Target (lipocalin-like domain-containing protein, bacterial): MITAEDVHGTWRLTAVRAVDASGAPLPDPYGPVPMGRLVLRPDGRMIAMVSDGRTALPPGAVRAYASYCGNYVVEDATLKTLVDAAHLPSMVGTIAVRRLELHDGELSLLPPRQPDGRQHDLRWERAGPA

Starting binder (VHH nanobody, numbered sequentially along the chain): QVQLQESGGGLVQAGGSLRLSCAASGGTKDITLMAWFRQAPGKAREFAAGIFPLFRKTDYEDSVKGRFTISRDNAKNTMYLQMNSLKPEDTAVYYCAATDEEEGVRVNSEDSMNYWGKGTQVTVSS

The two are predicted to dock like this:
Amino acid sequence: MITAEDVHGTWRLTAVRAVDASGAPLPDPYGPVPMGRLVLRPDGRMIAMVSDGRTALPPGAVRAYASYCGNYVVEDATLKTLVDAAHLPSMVGTIAVRRLELHDGELSLLPPRQPDGRQHDLRWERAGPA
Amino acid sequence: QVQLQESGGGLVQAGGSLRLSCAASGGTKDITLMAWFRQAPGKAREFAAGIFPLFRKTDYEDSVKGRFTISRDNAKNTMYLQMNSLKPEDTAVYYCAATDEEEGVRVNSEDSMNYWGKGTQVTVSS
Repeated sequence: MITAEDVHGTWRLTAVRAVDASGAPLPDPYGPVPMGRLVLRPDGRMIAMVSDGRTALPPGAVRAYASYCGNYVVEDATLKTLVDAAHLPSMVGTIAVRRLELHDGELSLLPPRQPDGRQHDLRWERAGPA
Repeated sequence: QVQLQESGGGLVQAGGSLRLSCAASGGTKDITLMAWFRQAPGKAREFAAGIFPLFRKTDYEDSVKGRFTISRDNAKNTMYLQMNSLKPEDTAVYYCAATDEEEGVRVNSEDSMNYWGKGTQVTVSS
């Protein structure tokens, strides 16, 4: 069972995949060059940010971006954060829940399925010594 | 299947104290938020105080901050509201509320709450 100790540290985003309700692949939500950092401190503080990392976007495109921070716990292989700041004001004061999978040093962070059944999978590698 | 039962209400003179209890039973390991809401005569029900048990965090409506203290005894699955320096304006039916939803829930929102007690009357006389 994944614990907070298993995931402490700084993580670099390597991929963001999406599937529809049937499990079929969808276009990558943060483009071909995602950029992000996830920091999970032993003192129970966390911050996450993810972005389309391309230097330039196609004309008219809006850069995909998300961020939040707060106090977190890990329980039942699930990261739970009481959010105190976020890119979306509606997240502040709520609990954000992400399921965790850890395989061969790669961390997957899985938000809840969207109402239409879409599932995002944010994949991370350690950004330095564990 | 969570059931909530309030107790501890009553009549008290202004400046006095009361301690409300909310005993939870059935499915209580999954509770993510607990809160007290209150409804004064002729008014909408409003948030008073709440607790995020997993995070050991509390929240209070401004009008009760410093006078009310919320706490929880996890072993007894009971939430308490210590109410000090009571004012006639605190007269209301006090409802215990809880939710077992996780994503996107907010402690000061009625819409986040799945389970409600029947309420306990608090009357503060001049």

The site lay mostly on the target's β-strands. In the binder's CDR2, F52, L54, F55 and K57 covered a patch around target V73, L82 and I95. In CDR3, G104 and V105 paired backbone to backbone with target I95, E102 and E103 formed salt bridges with target K80 and R98, and R106 hydrogen-bonded to the backbone of target S90 and V92.

All structures and outcomes here were computed from models of the interface, not measured. Each mutant was compared with the parent sequence, meaning the best design up to that point.

## Mutant 1: L54N/E103R

Given L54N/E103R, the mutant was expected to fall far short of the parent sequence in binding. It could not be placed reliably on the target. Binder L54 had rested on target V73 and E103 had paired with target R98, so a polar group on a hydrophobic spot and a reversed charge were both plausible causes.

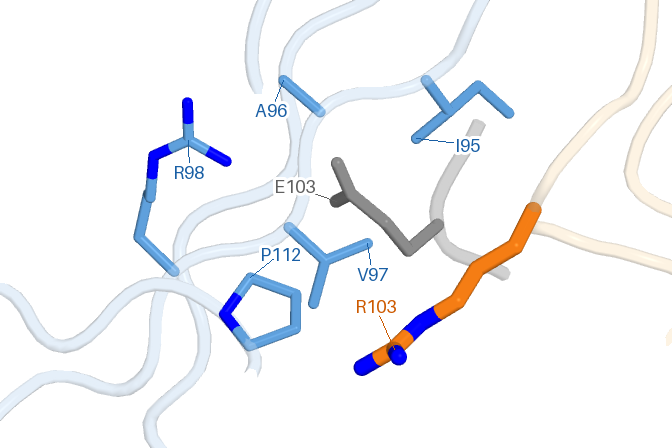
E103R near target V97, R98 and P112, with the old side chain gray, the new one orange and target residues blue. These views use one predicted model apiece and draw its polar contacts as dashes; some don't hold up in repeat predictions, and the text doesn't count them.

## Mutant 2: F55V/E103I

With F55V/E103I, the binder's predicted hold on the target loosened greatly. No dependable binding position emerged. Valine is much smaller than the ring that had reached from target N71 to I95, and isoleucine cannot form a salt bridge with target R98.

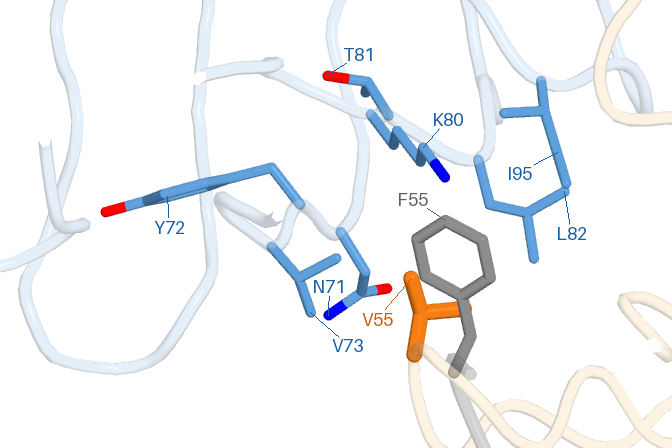
F55V among target N71, K80, L82 and I95.

## Mutant 3: T32S/T58I/E102D/S109D

Against the target, the T32S/T58I/E102D/S109D form was predicted to perform better than the parent sequence. The shorter D102 kept the salt bridge to target K80 and also met V97. Binder S32 grazed target I95, while positions 58 and 109 made no lasting contact before or after. No single change could be credited, and all four were carried forward.

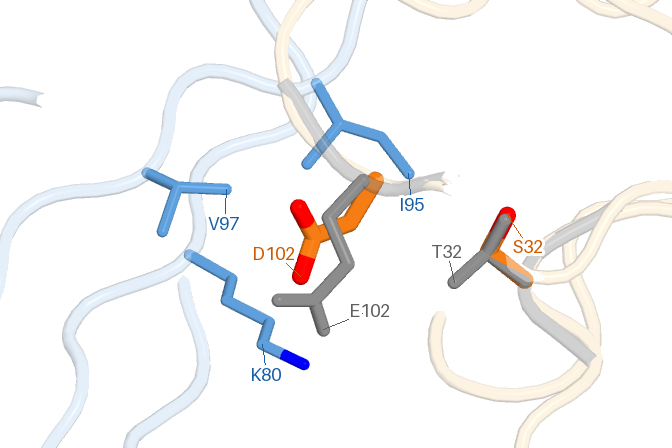
E102D and T32S with target K80, I95 and V97.

## Mutant 4: V105F

The V105F mutant showed sharply reduced binding in the models. The ring lay against target L82 and I95, but the backbone hydrogen bond from valine to I95 was gone, as was binder F52's contact with I95. New hydrogen bonds from binder F55 and R56 did not compensate. The bulkier residue probably disturbed the strand pairing, which valine suits well.

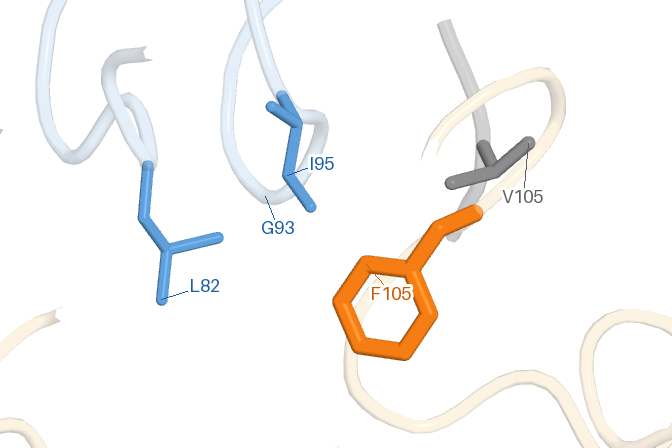
V105F beside target L82, G93 and I95.

## Mutant 5: K57V/D102E/E103G/R106F

With K57V/D102E/E103G/R106F, predicted affinity fell steeply. The modelled complex was too uncertain to read. Glycine could not replace binder E103's salt bridge to target R98, nor phenylalanine R106's hydrogen bonds to target S90 and V92, though the blame could not be divided among the changes.

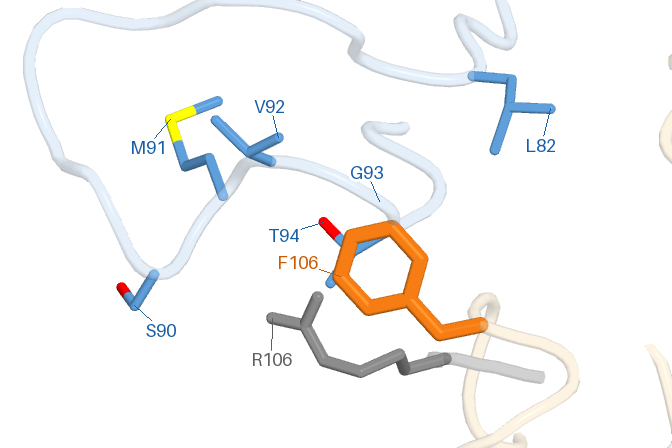
R106F near target S90, V92 and T94, with the mutant laid onto the earlier design's pose.

## Mutant 6: F52E/F55I/K57P/G104Y

Given F52E/F55I/K57P/G104Y, binding was expected to be far weaker than the parent sequence's. The models again settled on no trustworthy arrangement. Binder F52, F55 and K57 had all touched target L82, and G104 had paired with I95, so the hydrophobic patch and the strand pairing may both have suffered.

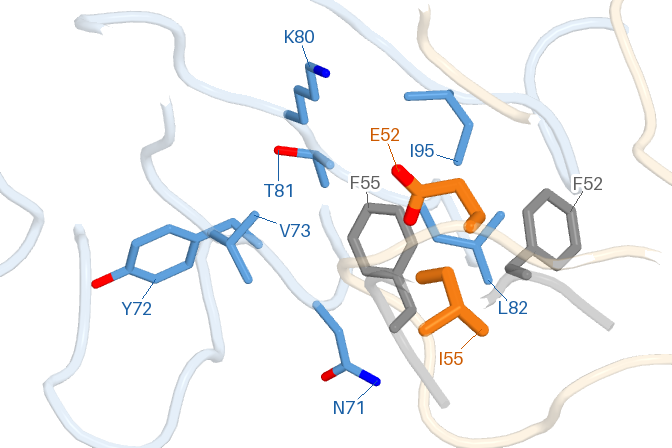
F55I and F52E around target N71, L82 and I95.

## Mutant 7: I31L/F52L

With I31L/F52L, the modelled hold on the target tightened. Binder L52 kept the contact with target L82 but left I95, F55 drew away from target Y72 and V73, and position 31 stayed off the interface. These contacts did not explain the gain, though they showed that position 52 needed no ring. Both changes entered the parent sequence.

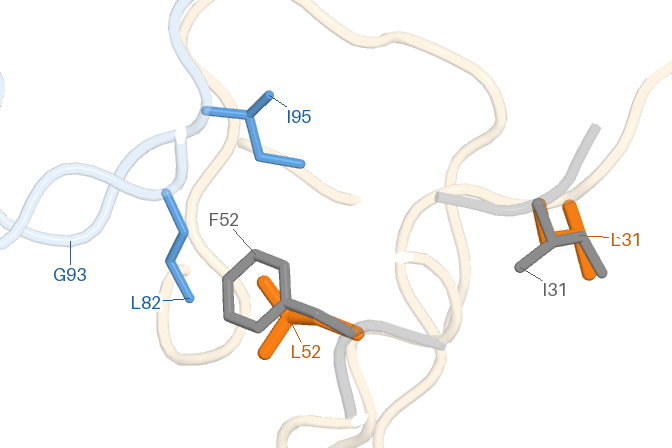
F52L and I31L with target L82, G93 and I95.

## Mutant 8: E103Q/R106Y

The E103Q/R106Y form was computed to perform worse against the target than the parent sequence. Neutral Q103 kept the hydrogen bond to target V97's backbone but lost the salt bridge to R98. Y106 still leaned on target T94, without arginine's hydrogen bonds to S90 and V92. Either loss could have mattered.

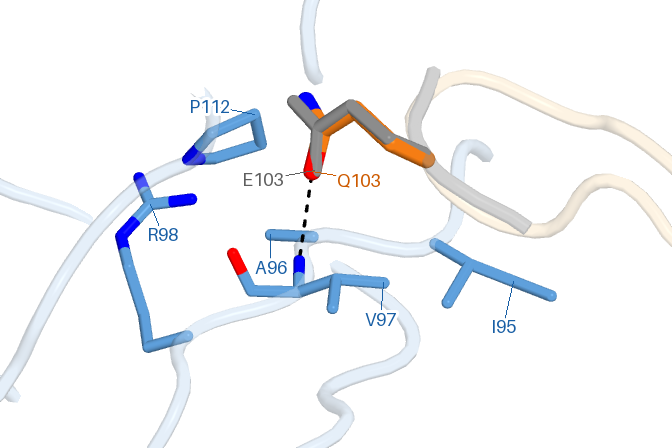
E103Q beside target V97, R98 and P112.

## Mutant 9: L33I

The L33I mutant showed improved predicted binding. In CDR1, leucine had only brushed target I95, and isoleucine made no stable contact, so any benefit was probably indirect, perhaps through support of the neighbouring loops. The change was kept.

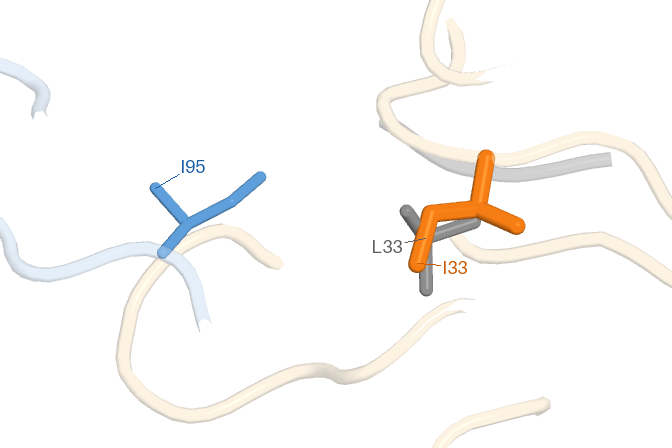
L33I near target I95.

## Mutant 10: L54Y/E103D/G104L/R106S

With L54Y/E103D/G104L/R106S, computed affinity dropped a long way. Binder Y54 left target V73 for E75 and K80, hydrogen-bonding to the latter, and L104 kept the backbone bond to I95. The shorter D103 no longer paired with target R98, and S106 bonded to the backbone of G93 instead of S90 and V92. Lost reach in CDR3 was one likely cost.

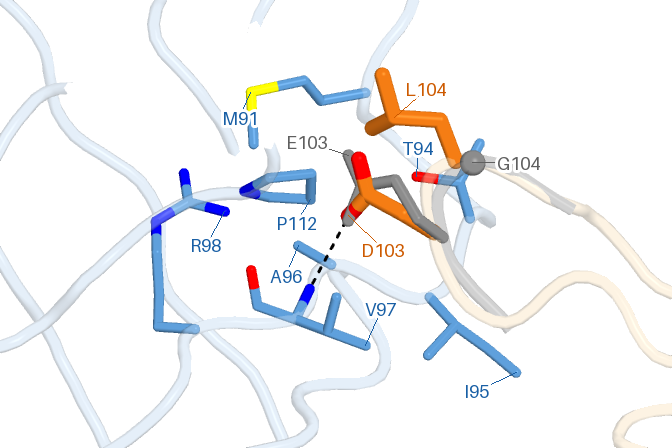
E103D and G104L along target T94 to R98.

## Mutant 11: F55V

Given F55V alone, the binder was expected to fall well below the parent sequence in binding. Phenylalanine had touched target N71, K80, T81, L82 and I95, whereas valine reached only L82. Binder L54 also came off target V73. The broad ring appeared to anchor CDR2 across these strands.

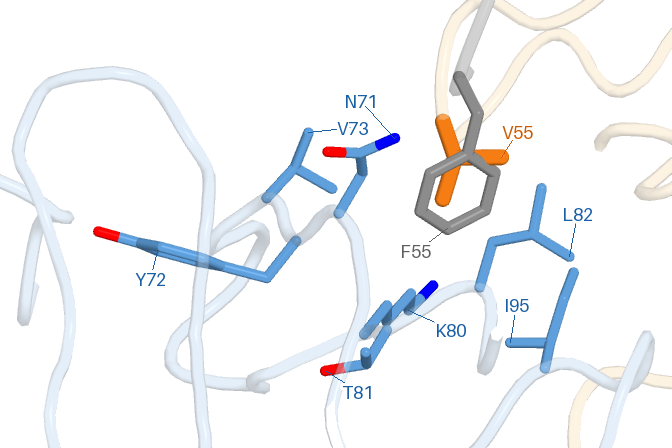
F55V with target N71, K80, T81, L82 and I95.

## Mutant 12: K57V/D102K/G104I/R106F

With K57V/D102K/G104I/R106F, the predicted grip loosened markedly. The binder shifted on the target. K102 gave up the salt bridge to target K80, I104 lost the backbone bond to I95, and F106 lay on G93 without arginine's hydrogen bonds. V57 only skimmed target N71 and L82. With so much of CDR3's polar attachment gone, no one change stood out.

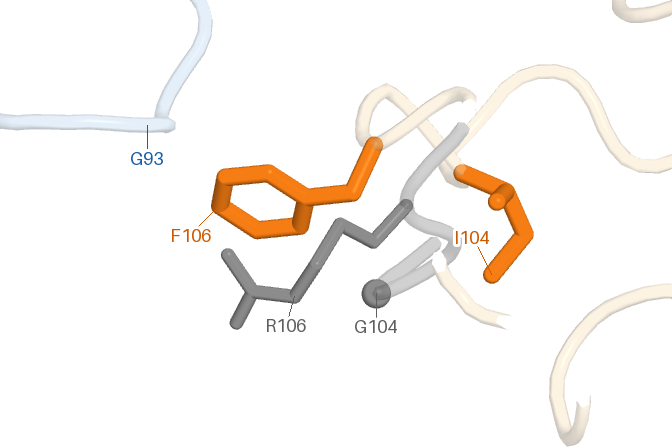
R106F and G104I near target G93, with the old binder laid onto the new pose.

## Mutant 13: D102E

Against the target, the D102E form was predicted to perform about on a par with the parent sequence. Both acids formed the salt bridge with target K80. Glutamate also came near the like-charged target E75, while binder L54 gained contact with K80. Charge seemed to matter more than length here, and D102 stayed.

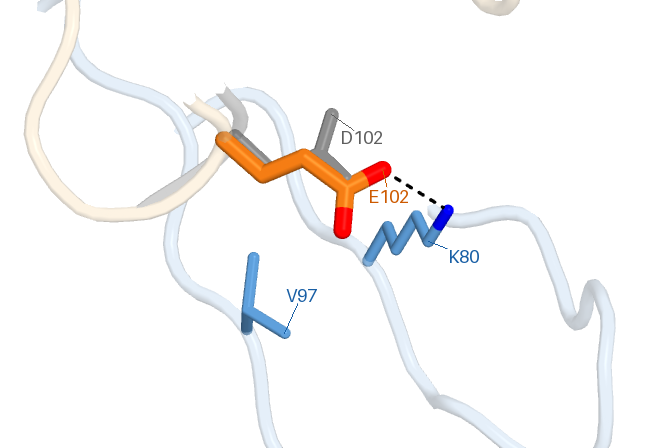
D102E with target K80 and V97.

## Mutant 14: L54F/F55I

The L54F/F55I mutant showed reduced binding in the models. Binder F54 spread from target V73 to K80 and I95, but I55 touched only N71 and Y72, leaving K80, T81, L82 and I95. A ring at 54 apparently could not stand in for the one at 55.

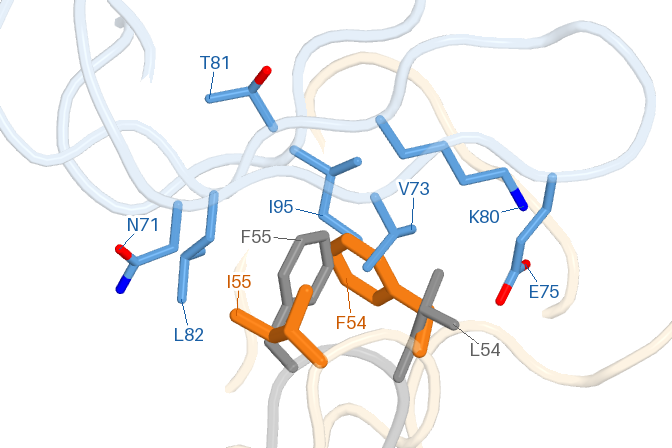
F55I and L54F among target N71, V73, K80, L82 and I95.

## Mutant 15: G104P

With G104P, predicted affinity fell heavily. The backbone bonds to target I95 vanished at both binder 104 and V105, and R106 lost contact with target T94. Proline has no backbone NH and restricts the chain's shape, which probably broke the strand pairing.

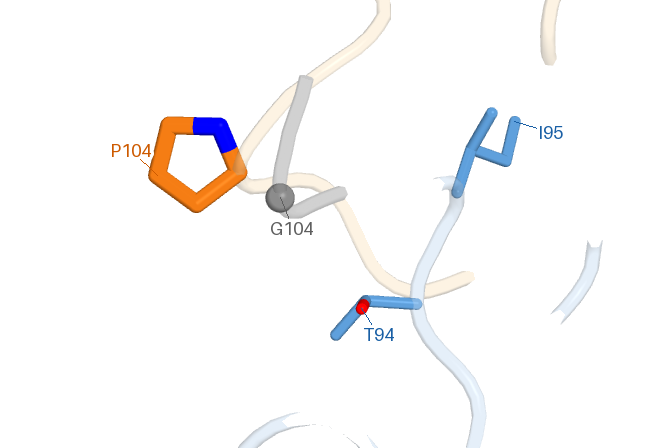
G104P beside target T94 and I95.

## Mutant 16: R106Y

Given R106Y, the mutant was expected to trail the parent sequence in binding. Tyrosine stayed against target T94 but lost the hydrogen bonds to the backbone of S90 and V92, whose carbonyls suit a long, flexible donor such as arginine. This change alone gave a setback like that of E103Q/R106Y, leaving the cost of E103Q unresolved.

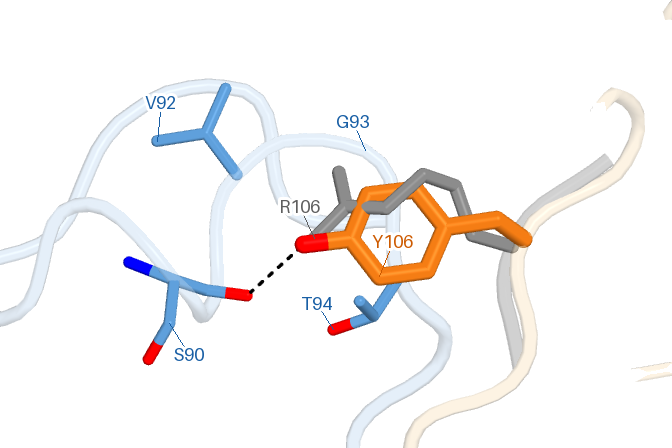
R106Y near target S90, V92 and T94.

## Mutant 17: L54F/G104N

With L54F/G104N, the computed hold on the target slackened greatly. Binder F54 made only glancing contact with target V73 and K80, where leucine had sat on V73. N104 kept the backbone bond to target I95, but neighbouring E103 lost its salt bridge to R98. A side chain at 104 may have distorted the loop, though it was not tested apart from L54F.

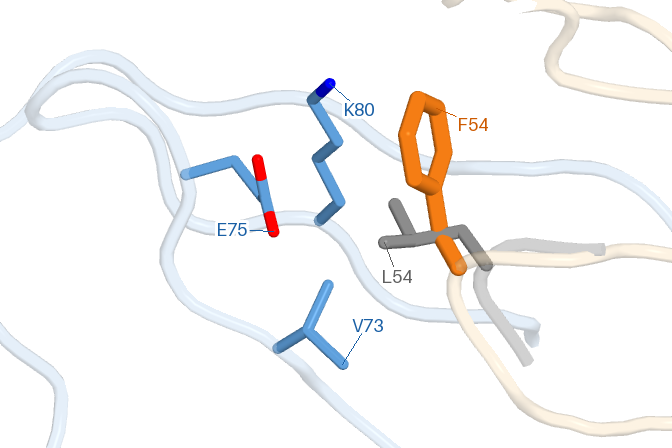
L54F near target V73, E75 and K80.

## Mutant 18: G104I/R106M

The G104I/R106M form was predicted to perform far worse against the target than the parent sequence. Its placement was too uncertain to assign contacts. Branched isoleucine may have hindered glycine's pairing with target I95, and methionine cannot donate arginine's hydrogen bonds to target S90 and V92.

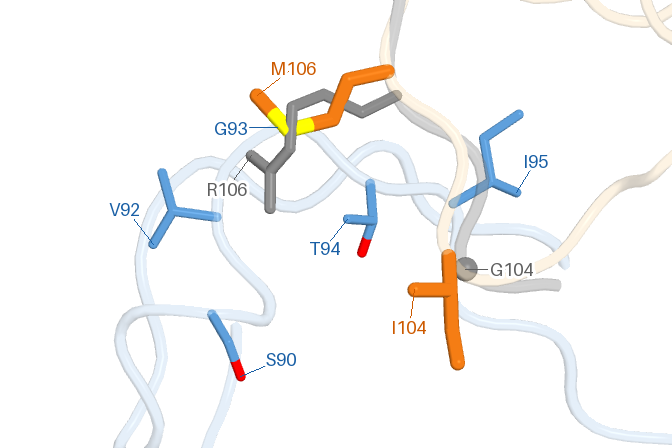
R106M and G104I with target S90, V92, T94 and I95.

## Final design and the target's preferences

The best design was mutant 9, which carried I31L/T32S/L33I/F52L/T58I/E102D/S109D. It was predicted to bind far better than the starting nanobody, with a confidently modelled interface.

Final sequence: QVQLQESGGGLVQAGGSLRLSCAASGGTKDLSIMAWFRQAPGKAREFAAGILPLFRKIDYEDSVKGRFTISRDNAKNTMYLQMNSLKPEDTAVYYCAATDEDEGVRVNDEDSMNYWGKGTQVTVSS

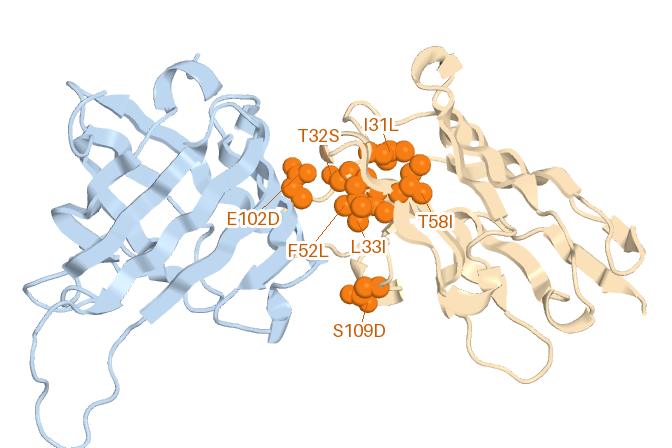
The final complex, with the target pale blue, the binder pale orange and side chains that differ from the start as orange spheres.

The predictions favored keeping the core contacts and making modest changes around them, including in CDR1, although the contacts explained little of those gains. In CDR2, they favored a broad aromatic ring at binder 55 across target N71, K80–L82 and I95, with leucines at 52 and 54 against target I95 and V73.

In CDR3, they favored glycine at 104 and valine at 105 for backbone pairing with target I95, and arginine at 106 for the backbone of target S90 and V92. Either acid at 102 served target K80. Glutamate at 103 reached target R98, though it was never changed alone.

The clearest things to avoid were a small side chain at 55, proline at 104, a bulky ring at 105 and tyrosine at 106. Every other replacement at 54, 103, 104 or 106 also came with weaker predicted binding, but only in combination with other changes.